Engineer: The target is a GTP-binding protein from Cyanophyceae: MQTLSKKICLVGDYAVGKTSLIRRFVDRQFSDRYLSTIGVKISRKIVPVPLPDPSLDRASERPEPMELQLLIWDVEGQTKFQRIAPSYLQGSSGAIVVADATRPDTVSHLRDHANLVRSVSPTSVVILAINKVDLMDESHKHHLQLQVETLLAGVTYSLYWTSAKSGSNVDEIFSELALSMVQPAISRGR

The starting design is a 64-residue minibinder: MILAELAALSREEFREFLRELRAFERYFVRTYREDGADEDFTDLQVRLHRQTMRRYIRDYRRLH

Computed backbone of the complex, before any changes:
Amino acid sequence: MQTLSKKICLVGDYAVGKTSLIRRFVDRQFSDRYLSTIGVKISRKIVPVPLPDPSLDRASERPEPMELQLLIWDVEGQTKFQRIAPSYLQGSSGAIVVADATRPDTVSHLRDHANLVRSVSPTSVVILAINKVDLMDESHKHHLQLQVETLLAGVTYSLYWTSAKSGSNVDEIFSELALSMVQPAISRGR
Amino acid sequence: MILAELAALSREEFREFLRELRAFERYFVRTYREDGADEDFTDLQVRLHRQTMRRYIRDYRRLH
């Protein structure tokens, strides 16, 4: 059995639900670990990757399913994040940039947060999440979709509408991130 | 942005920040070891963290 470890980070404004997304995803793999004095917590989950392991790139060997250990970093408080952002983001293979569907200002910050991740870790895969969709009605969602289309014009990020409460798209966003981190991008619009 | 944060720190606050980063290194190394992360992953994370700490020191000196 082959297991590869990858660091991923949750990024976003205060109270957008980063911790809730992580808890929903790792629910049965809880850790006894405590928050450090600088407000970071690391959670862990092993996920299967549906593609063959690229490190076994030999025609004479049968590929085994790949297991990926996700080491998931979460930070409390916006002030602490700004001070530690290089140490927080350094060495990450991926990030989920999270906004709160009920607070449009956090949605407007998605691009700035994604840019920060790319500036510190240029090779990180970035996926966007608009969280708390369980609190939206159809009219609110329609208006927010238009805001997002304008915000992301000219850029190509994967985006998911998530709810840690209902579980909507939680497993899906982490699975896409895991797959993208182990599959090299050949032409992704650089 | 990080330069602005460093510029705002007194010398004592910066020493405390470095102590926090050293404690943070011990935390994530312990956590990775407990989680069974491979040694190459852990070694890379430590090297990158220490490079970042050296960059903080260099940048702080330039700002003060």

How does it sit?

Analyst: Every structure and effect on binding here comes from computation, not experiment. The binder has three helices. The second lays F24, Y27, F28, T31 and Y32 across a hydrophobic strand surface formed by target V40, I42, L71 and W73. The first meets the target helix around R83, and the third runs from target S5 and K7 toward Q90 and P86.

Engineer: Take A to L at position 37, a loop alanine that grazes target S5, Q69 and L71. Which binds more strongly, this candidate or our reference, the starting design?

Analyst: The reference is predicted to bind more strongly. The candidate cannot be placed reliably, so there are no contacts to explain why.

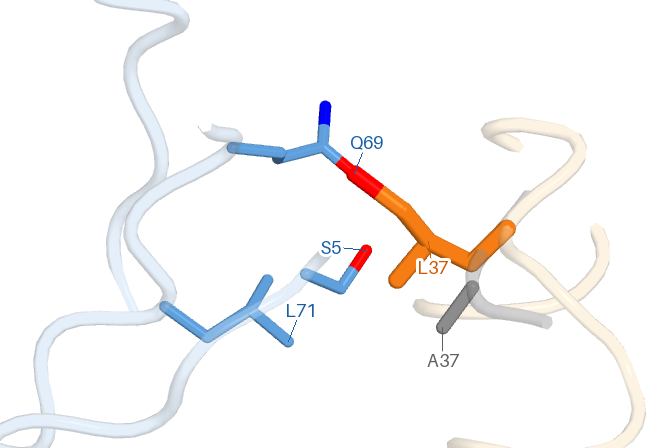
A to L at position 37 near target S5, Q69 and L71, with the old side chain gray, the new one orange and target residues blue. Here and below, any dashes link polar atoms that lie close in one sampled model; only those that persist from model to model count as bonds in the text.

Engineer: Is F to I at position 17 worth it? The phenylalanine, in helix 2, rests against target R83 and I84.

Analyst: Probably not; binding is predicted to fall. No dependable pose emerges, though isoleucine's branching near the backbone may fit this helical site poorly.

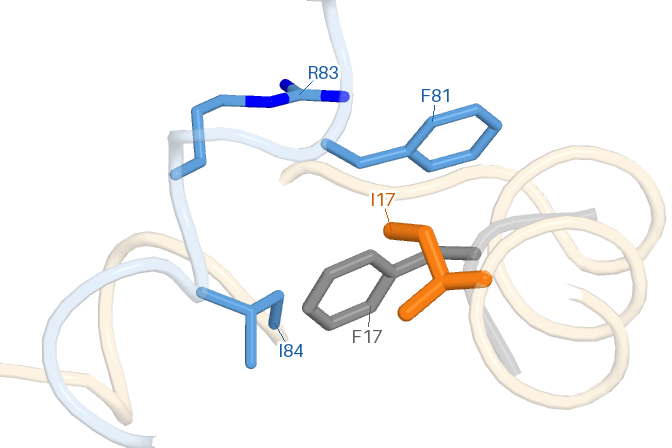
F to I at position 17, with target F81, R83 and I84.

Engineer: Up, down or flat for F to E at position 41? This helix 3 ring touches target S5, K6, K7 and L71.

Analyst: Up, in the prediction, so this becomes the reference. Glutamate stays against target S5 and hydrogen-bonds to the K7 backbone, while the backbone of binder D38 and E39 gains bonds to target S5 and Q2. A polar side chain probably suits this strand's exposed backbone better.

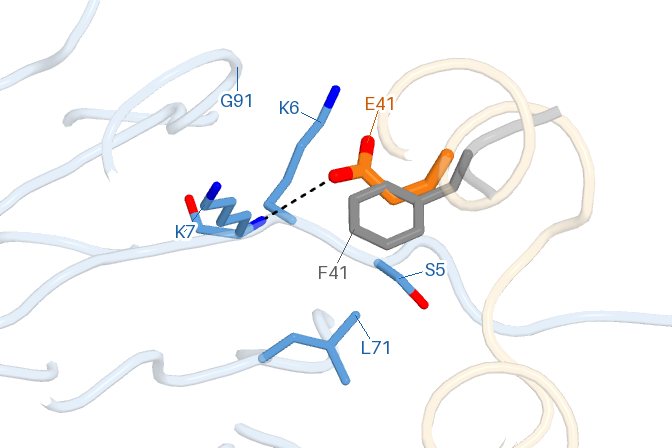
F to E at position 41, with target S5, K6, K7 and L71.

Engineer: Does L to M at position 9 improve affinity? That loop leucine leans on target F81.

Analyst: Yes, predicted affinity improves, and the edit is kept. Methionine only brushes target R83, and binder E13 and E16 lose contacts around target K80 and F81. Binder A37 now meets target L71, and the binder's L48 backbone bonds to target Q90, so the benefit may be indirect.

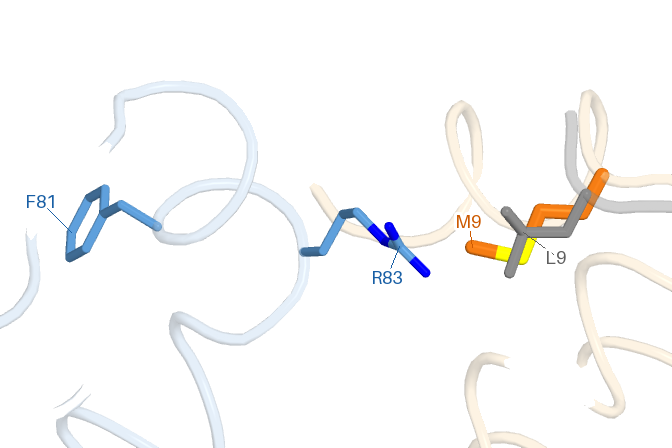
L to M at position 9, with target F81 and R83.

Engineer: Rank this helix 2 candidate against the reference: A to I at position 23, Y to I at 27 and E to D at 34. A23 has no stable contact, Y27 touches target L35 and I42 and bonds to the I42 backbone, and E34 grazes target R33.

Analyst: The reference is predicted to be far stronger. I27 retains only target L35, I23 skims that same residue, and D34 has no lasting partner. Losing the tyrosine's bond may matter, but this candidate cannot separate the edits.

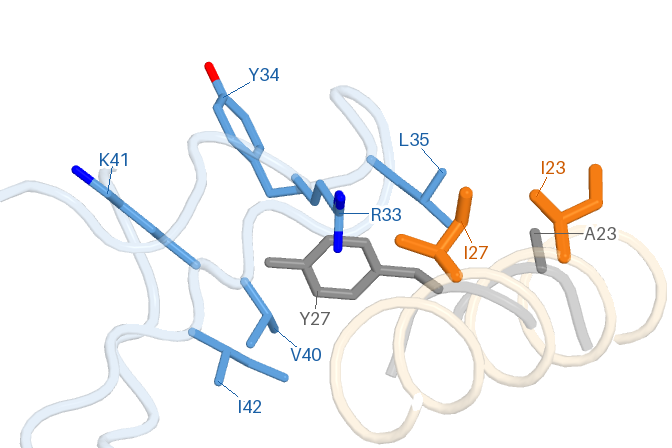
Y to I at position 27 and A to I at 23, with target L35, V40 and I42.

Engineer: Is E to S at position 20 worthwhile? This helix 2 glutamate touches target T37 and forms a salt bridge with R83.

Analyst: Probably not; weaker binding is expected. Serine contacts target F81 instead. Short and neutral, it cannot replace the salt bridge, which likely explains the loss.

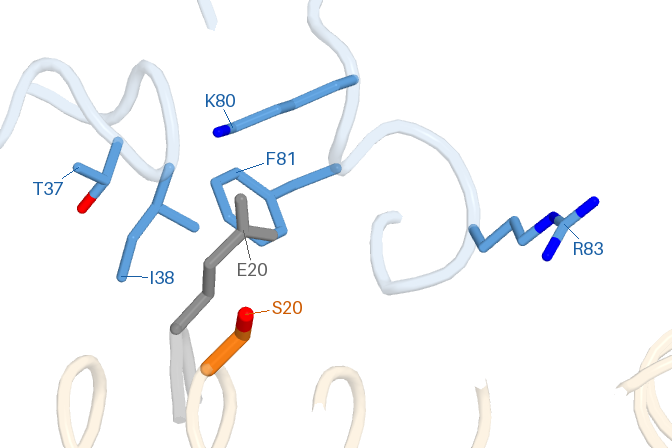
E to S at position 20, with target T37, F81 and R83.

Engineer: Now Y to I at position 27 alone, replacing the ring on target L35 and I42. Up, down or flat?

Analyst: Down, as modelled. Isoleucine keeps target L35 but loses I42 and the backbone bond, probably for lack of reach and a hydroxyl. The triple edit falls further, suggesting that its other changes add harm.

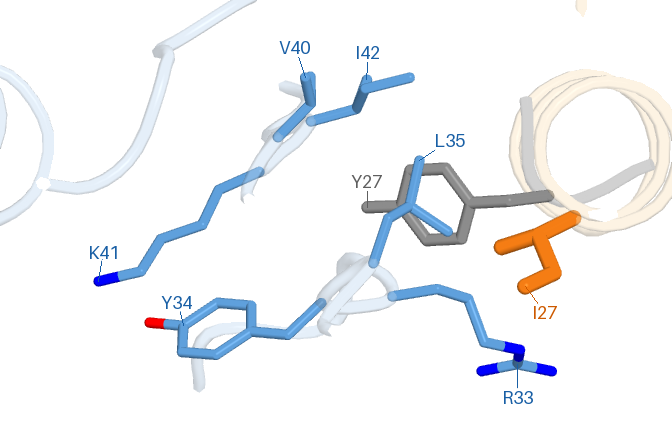
Y to I at position 27, with target L35, V40 and I42.

Engineer: Does affinity improve with E to K at position 20, E to N at 41 and Q to S at 45? E20 pairs with target R83, E41 bonds to the target's K7 backbone, and Q45, in helix 3, bonds to target K7 and the G91 backbone.

Analyst: No, predicted affinity drops sharply, and no reliable pose remains. Lysine might repel target R83, and the shorter residues might miss their partners, but the blame cannot be divided.

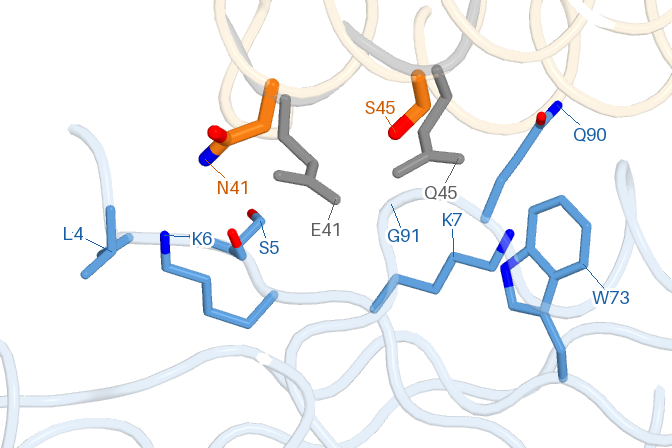
E to N at position 41 and Q to S at 45, laid onto the reference pose, with target S5, K7 and G91.

Engineer: Rank F to M at position 17, D to L at 35 and D to P at 38 against the reference. F17 touches target R83. D35, ending helix 2, pairs with target R44 and bonds through its backbone to Q69. Loop residue D38 touches target Q2 and bonds to S5.

Analyst: The candidate is predicted to be far stronger and becomes the reference. M17 keeps target R83, and P38 rests on target S5. Binder L35 lies against target I42, S43 and R44, its backbone bonding to R44. Extended hydrophobic contact and a stiffer loop may outweigh some lost helix 3 hydrogen bonds, though no edit is isolated.

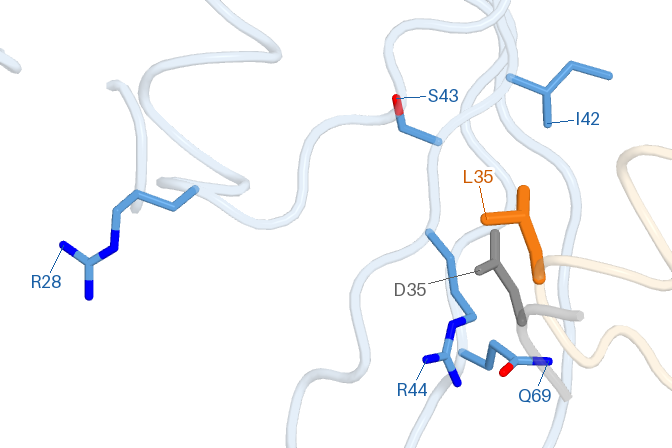
D to L at position 35, with target I42, S43, R44 and Q69.

Engineer: Is Y to K at position 27 worth it? The tyrosine now covers target L35, V40 and I42, bonding to the V40 backbone.

Analyst: Probably not; binding is predicted to fall steeply. Lysine merely grazes target T37, and binder E34 loses its salt bridge to target R33. A flexible, charged chain seems a poor cover for this hydrophobic patch.

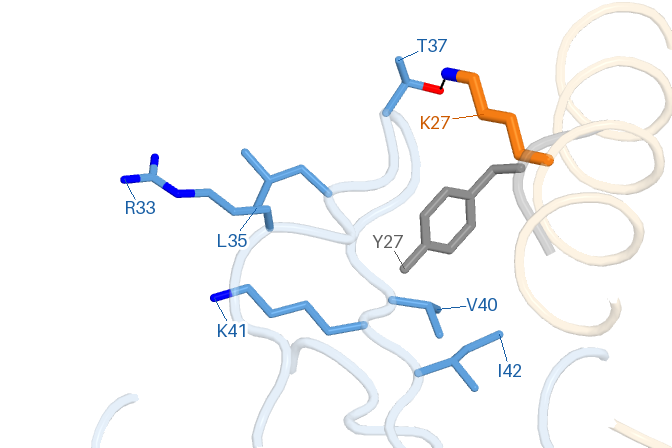
Y to K at position 27, with target L35, T37, V40 and I42.

Engineer: Up, down or flat for M to L at position 17, F to M at 28 and P to Q at 38? They currently touch target R83, W73 and S5, respectively.

Analyst: Down, by prediction. The pose shifts: L17 moves to target F81 and I84, M28 stays on target W73, and Q38 bonds to the target backbone at T3 and S5. Binder L35 leaves target I42. The new bonds apparently don't repay the rearrangement, whichever edit causes it.

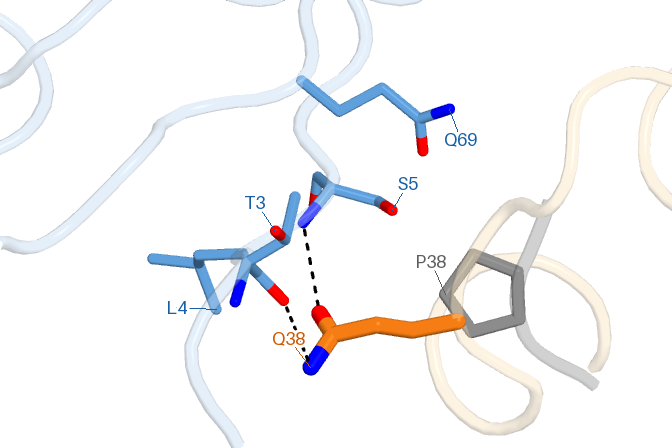
P to Q at position 38, with target T3, L4 and S5.

Engineer: Does Y to H at position 27 improve affinity? It replaces the ring lying on target L35, V40 and I42.

Analyst: No, computed affinity drops. Histidine bonds to target D32 and touches Y34 and L35, leaving V40 and I42. The smaller, more polar ring seems to favor the target's loop over its strand.

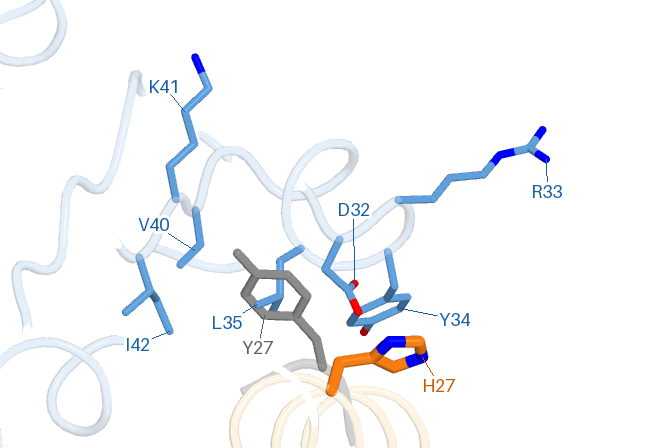
Y to H at position 27, with target D32, Y34, L35 and V40.

Engineer: Rank Q to E at position 45 against the reference. The glutamine lies against target K7 and W73 and hydrogen-bonds to K7.

Analyst: The reference is expected to bind much more strongly. Glutamate keeps both neighbors and even forms a salt bridge with target K7, so local contacts don't explain it. Burying a charge may be costly, and elsewhere binder I2 and M17 lose target R83.

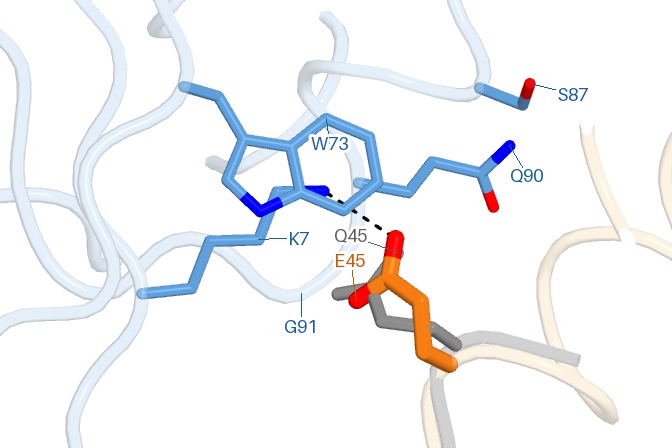
Q to E at position 45, with target K7 and W73.

Engineer: Consider M to S at position 1, Y to W at 32 and E to S at 41. M1 grazes target Q82, Y32 contacts target I42, L71 and W73 and bonds to W73, and E41 touches target S5. Worth it?

Analyst: Probably not; a large loss is predicted. Tryptophan keeps those neighbors without the hydrogen bond, and neither serine holds a contact. The missing bond and the lost contact with target S5 are plausible causes, neither shown alone.

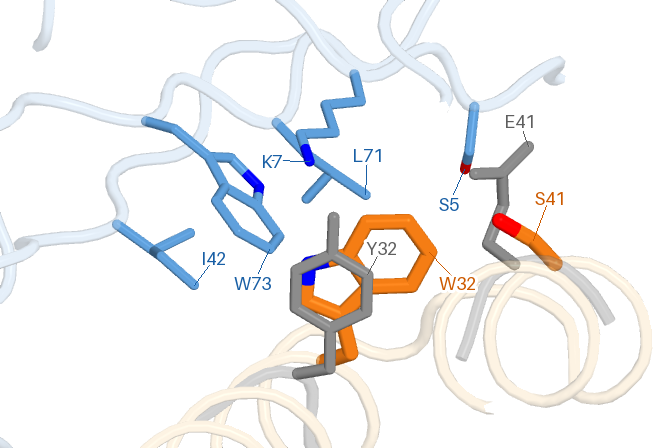
Y to W at position 32 and E to S at 41, with target S5, I42, L71 and W73.

Engineer: Up, down or flat for Y to E at position 27, where tyrosine bonds to the target's V40 backbone?

Analyst: Far down, as modelled. Glutamate keeps target L35 but bonds to S36 and T37, and the pose shifts, taking binder F24 off target V40. Polar bonds to the loop probably cannot replace covering the strand.

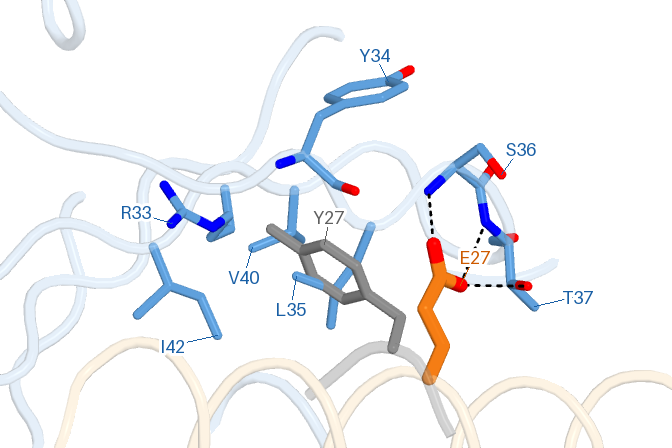
Y to E at position 27, with target L35, S36, T37 and V40.

Engineer: Does A to L at position 23 improve affinity? The alanine only skims target L35.

Analyst: No, predicted affinity is about steady, and the reference stays. Leucine finds no lasting contact, so its bulk probably adds little to the interface.

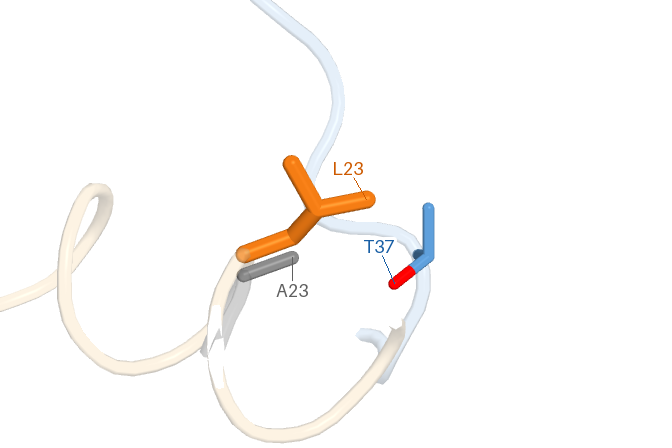
A to L at position 23, with target T37.

Engineer: Rank Y to F at position 27, E to Q at 34 and A to L at 37 against the reference. Y27 bonds to the target's V40 backbone, E34 pairs with target R33, and A37 touches target L71.

Analyst: The reference is predicted to be stronger. F27 contacts target R33, Y34, L35 and I42 but lacks the backbone bond. Q34 trades the salt bridge for a hydrogen bond, and L37 touches target S5 and L71. Binder Y32 and L35 both lose target I42. The missing hydroxyl may contribute, but leucine at 37 is also unfavorable alone in the starting design.

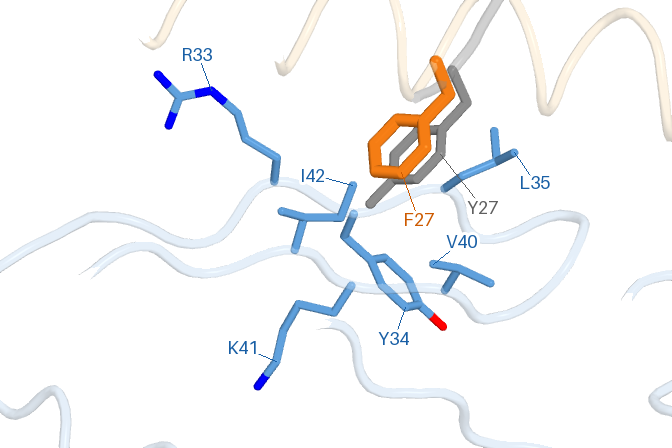
Y to F at position 27, with target R33, Y34, L35 and I42.

Engineer: Is R to F at position 55 worth it? This helix 3 arginine just reaches target P86.

Analyst: Not for binding; no real change is expected, and the edit isn't kept. Phenylalanine makes no stable contact, suggesting a peripheral position.

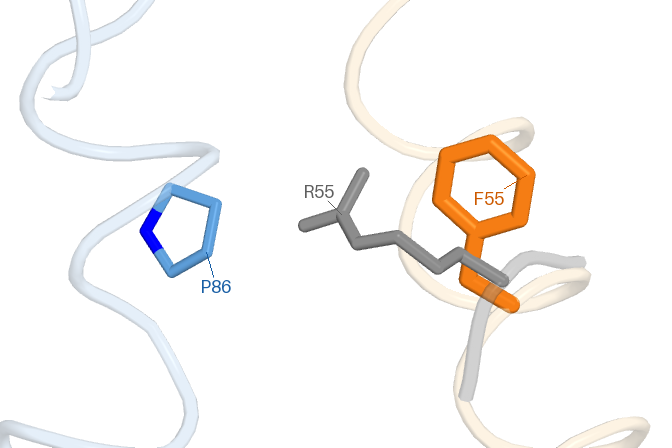
R to F at position 55, with target P86.

Engineer: Which design ranks best overall?

Analyst: The one carrying L to M at position 9, F to M at 17, D to L at 35, D to P at 38 and F to E at 41. It is predicted to bind far better than the start, with a confidently modelled interface: MILAELAAMSREEFREMLRELRAFERYFVRTYRELGAPEDETDLQVRLHRQTMRRYIRDYRRLH

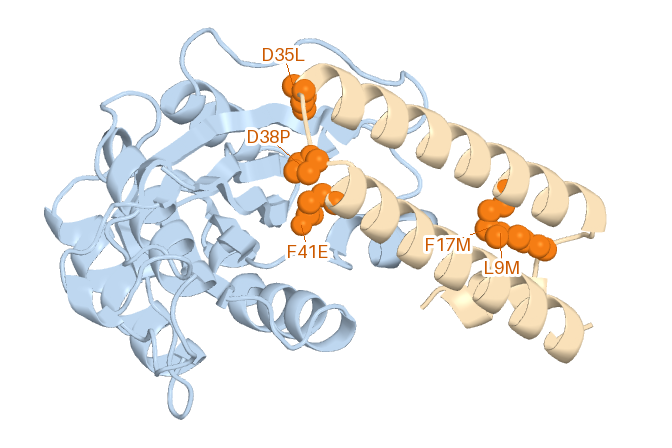
The final complex, with the target pale blue, the binder pale orange and side chains that differ from the start as orange spheres.

Engineer: What does this target want from a binder?

Analyst: The predictions favor a hydrophobic helix face, with binder F24, Y27, F28, Y32 and L35 covering the strands around target V40, I42 and W73. Tyrosine at 27 beats every replacement tried, probably because it combines a ring with a bond to the target backbone. Binder Y32 similarly bonds to target W73.

Around that core, they favor acidic binder E20 and E34 facing target R83 and R33, glutamate at 41 beside target S5, and neutral glutamine at 45 beside target K7. They prefer methionine at binder position 9 and a small alanine at 37, while M17, L35 and P38 are supported only as a group.

They argue against isoleucine at binder position 17, serine at 20 and glutamate at 45, and against trading strand coverage for polar contacts with the target's loop. Larger hydrophobic surfaces at binder positions 23 and 55 bring no predicted gain.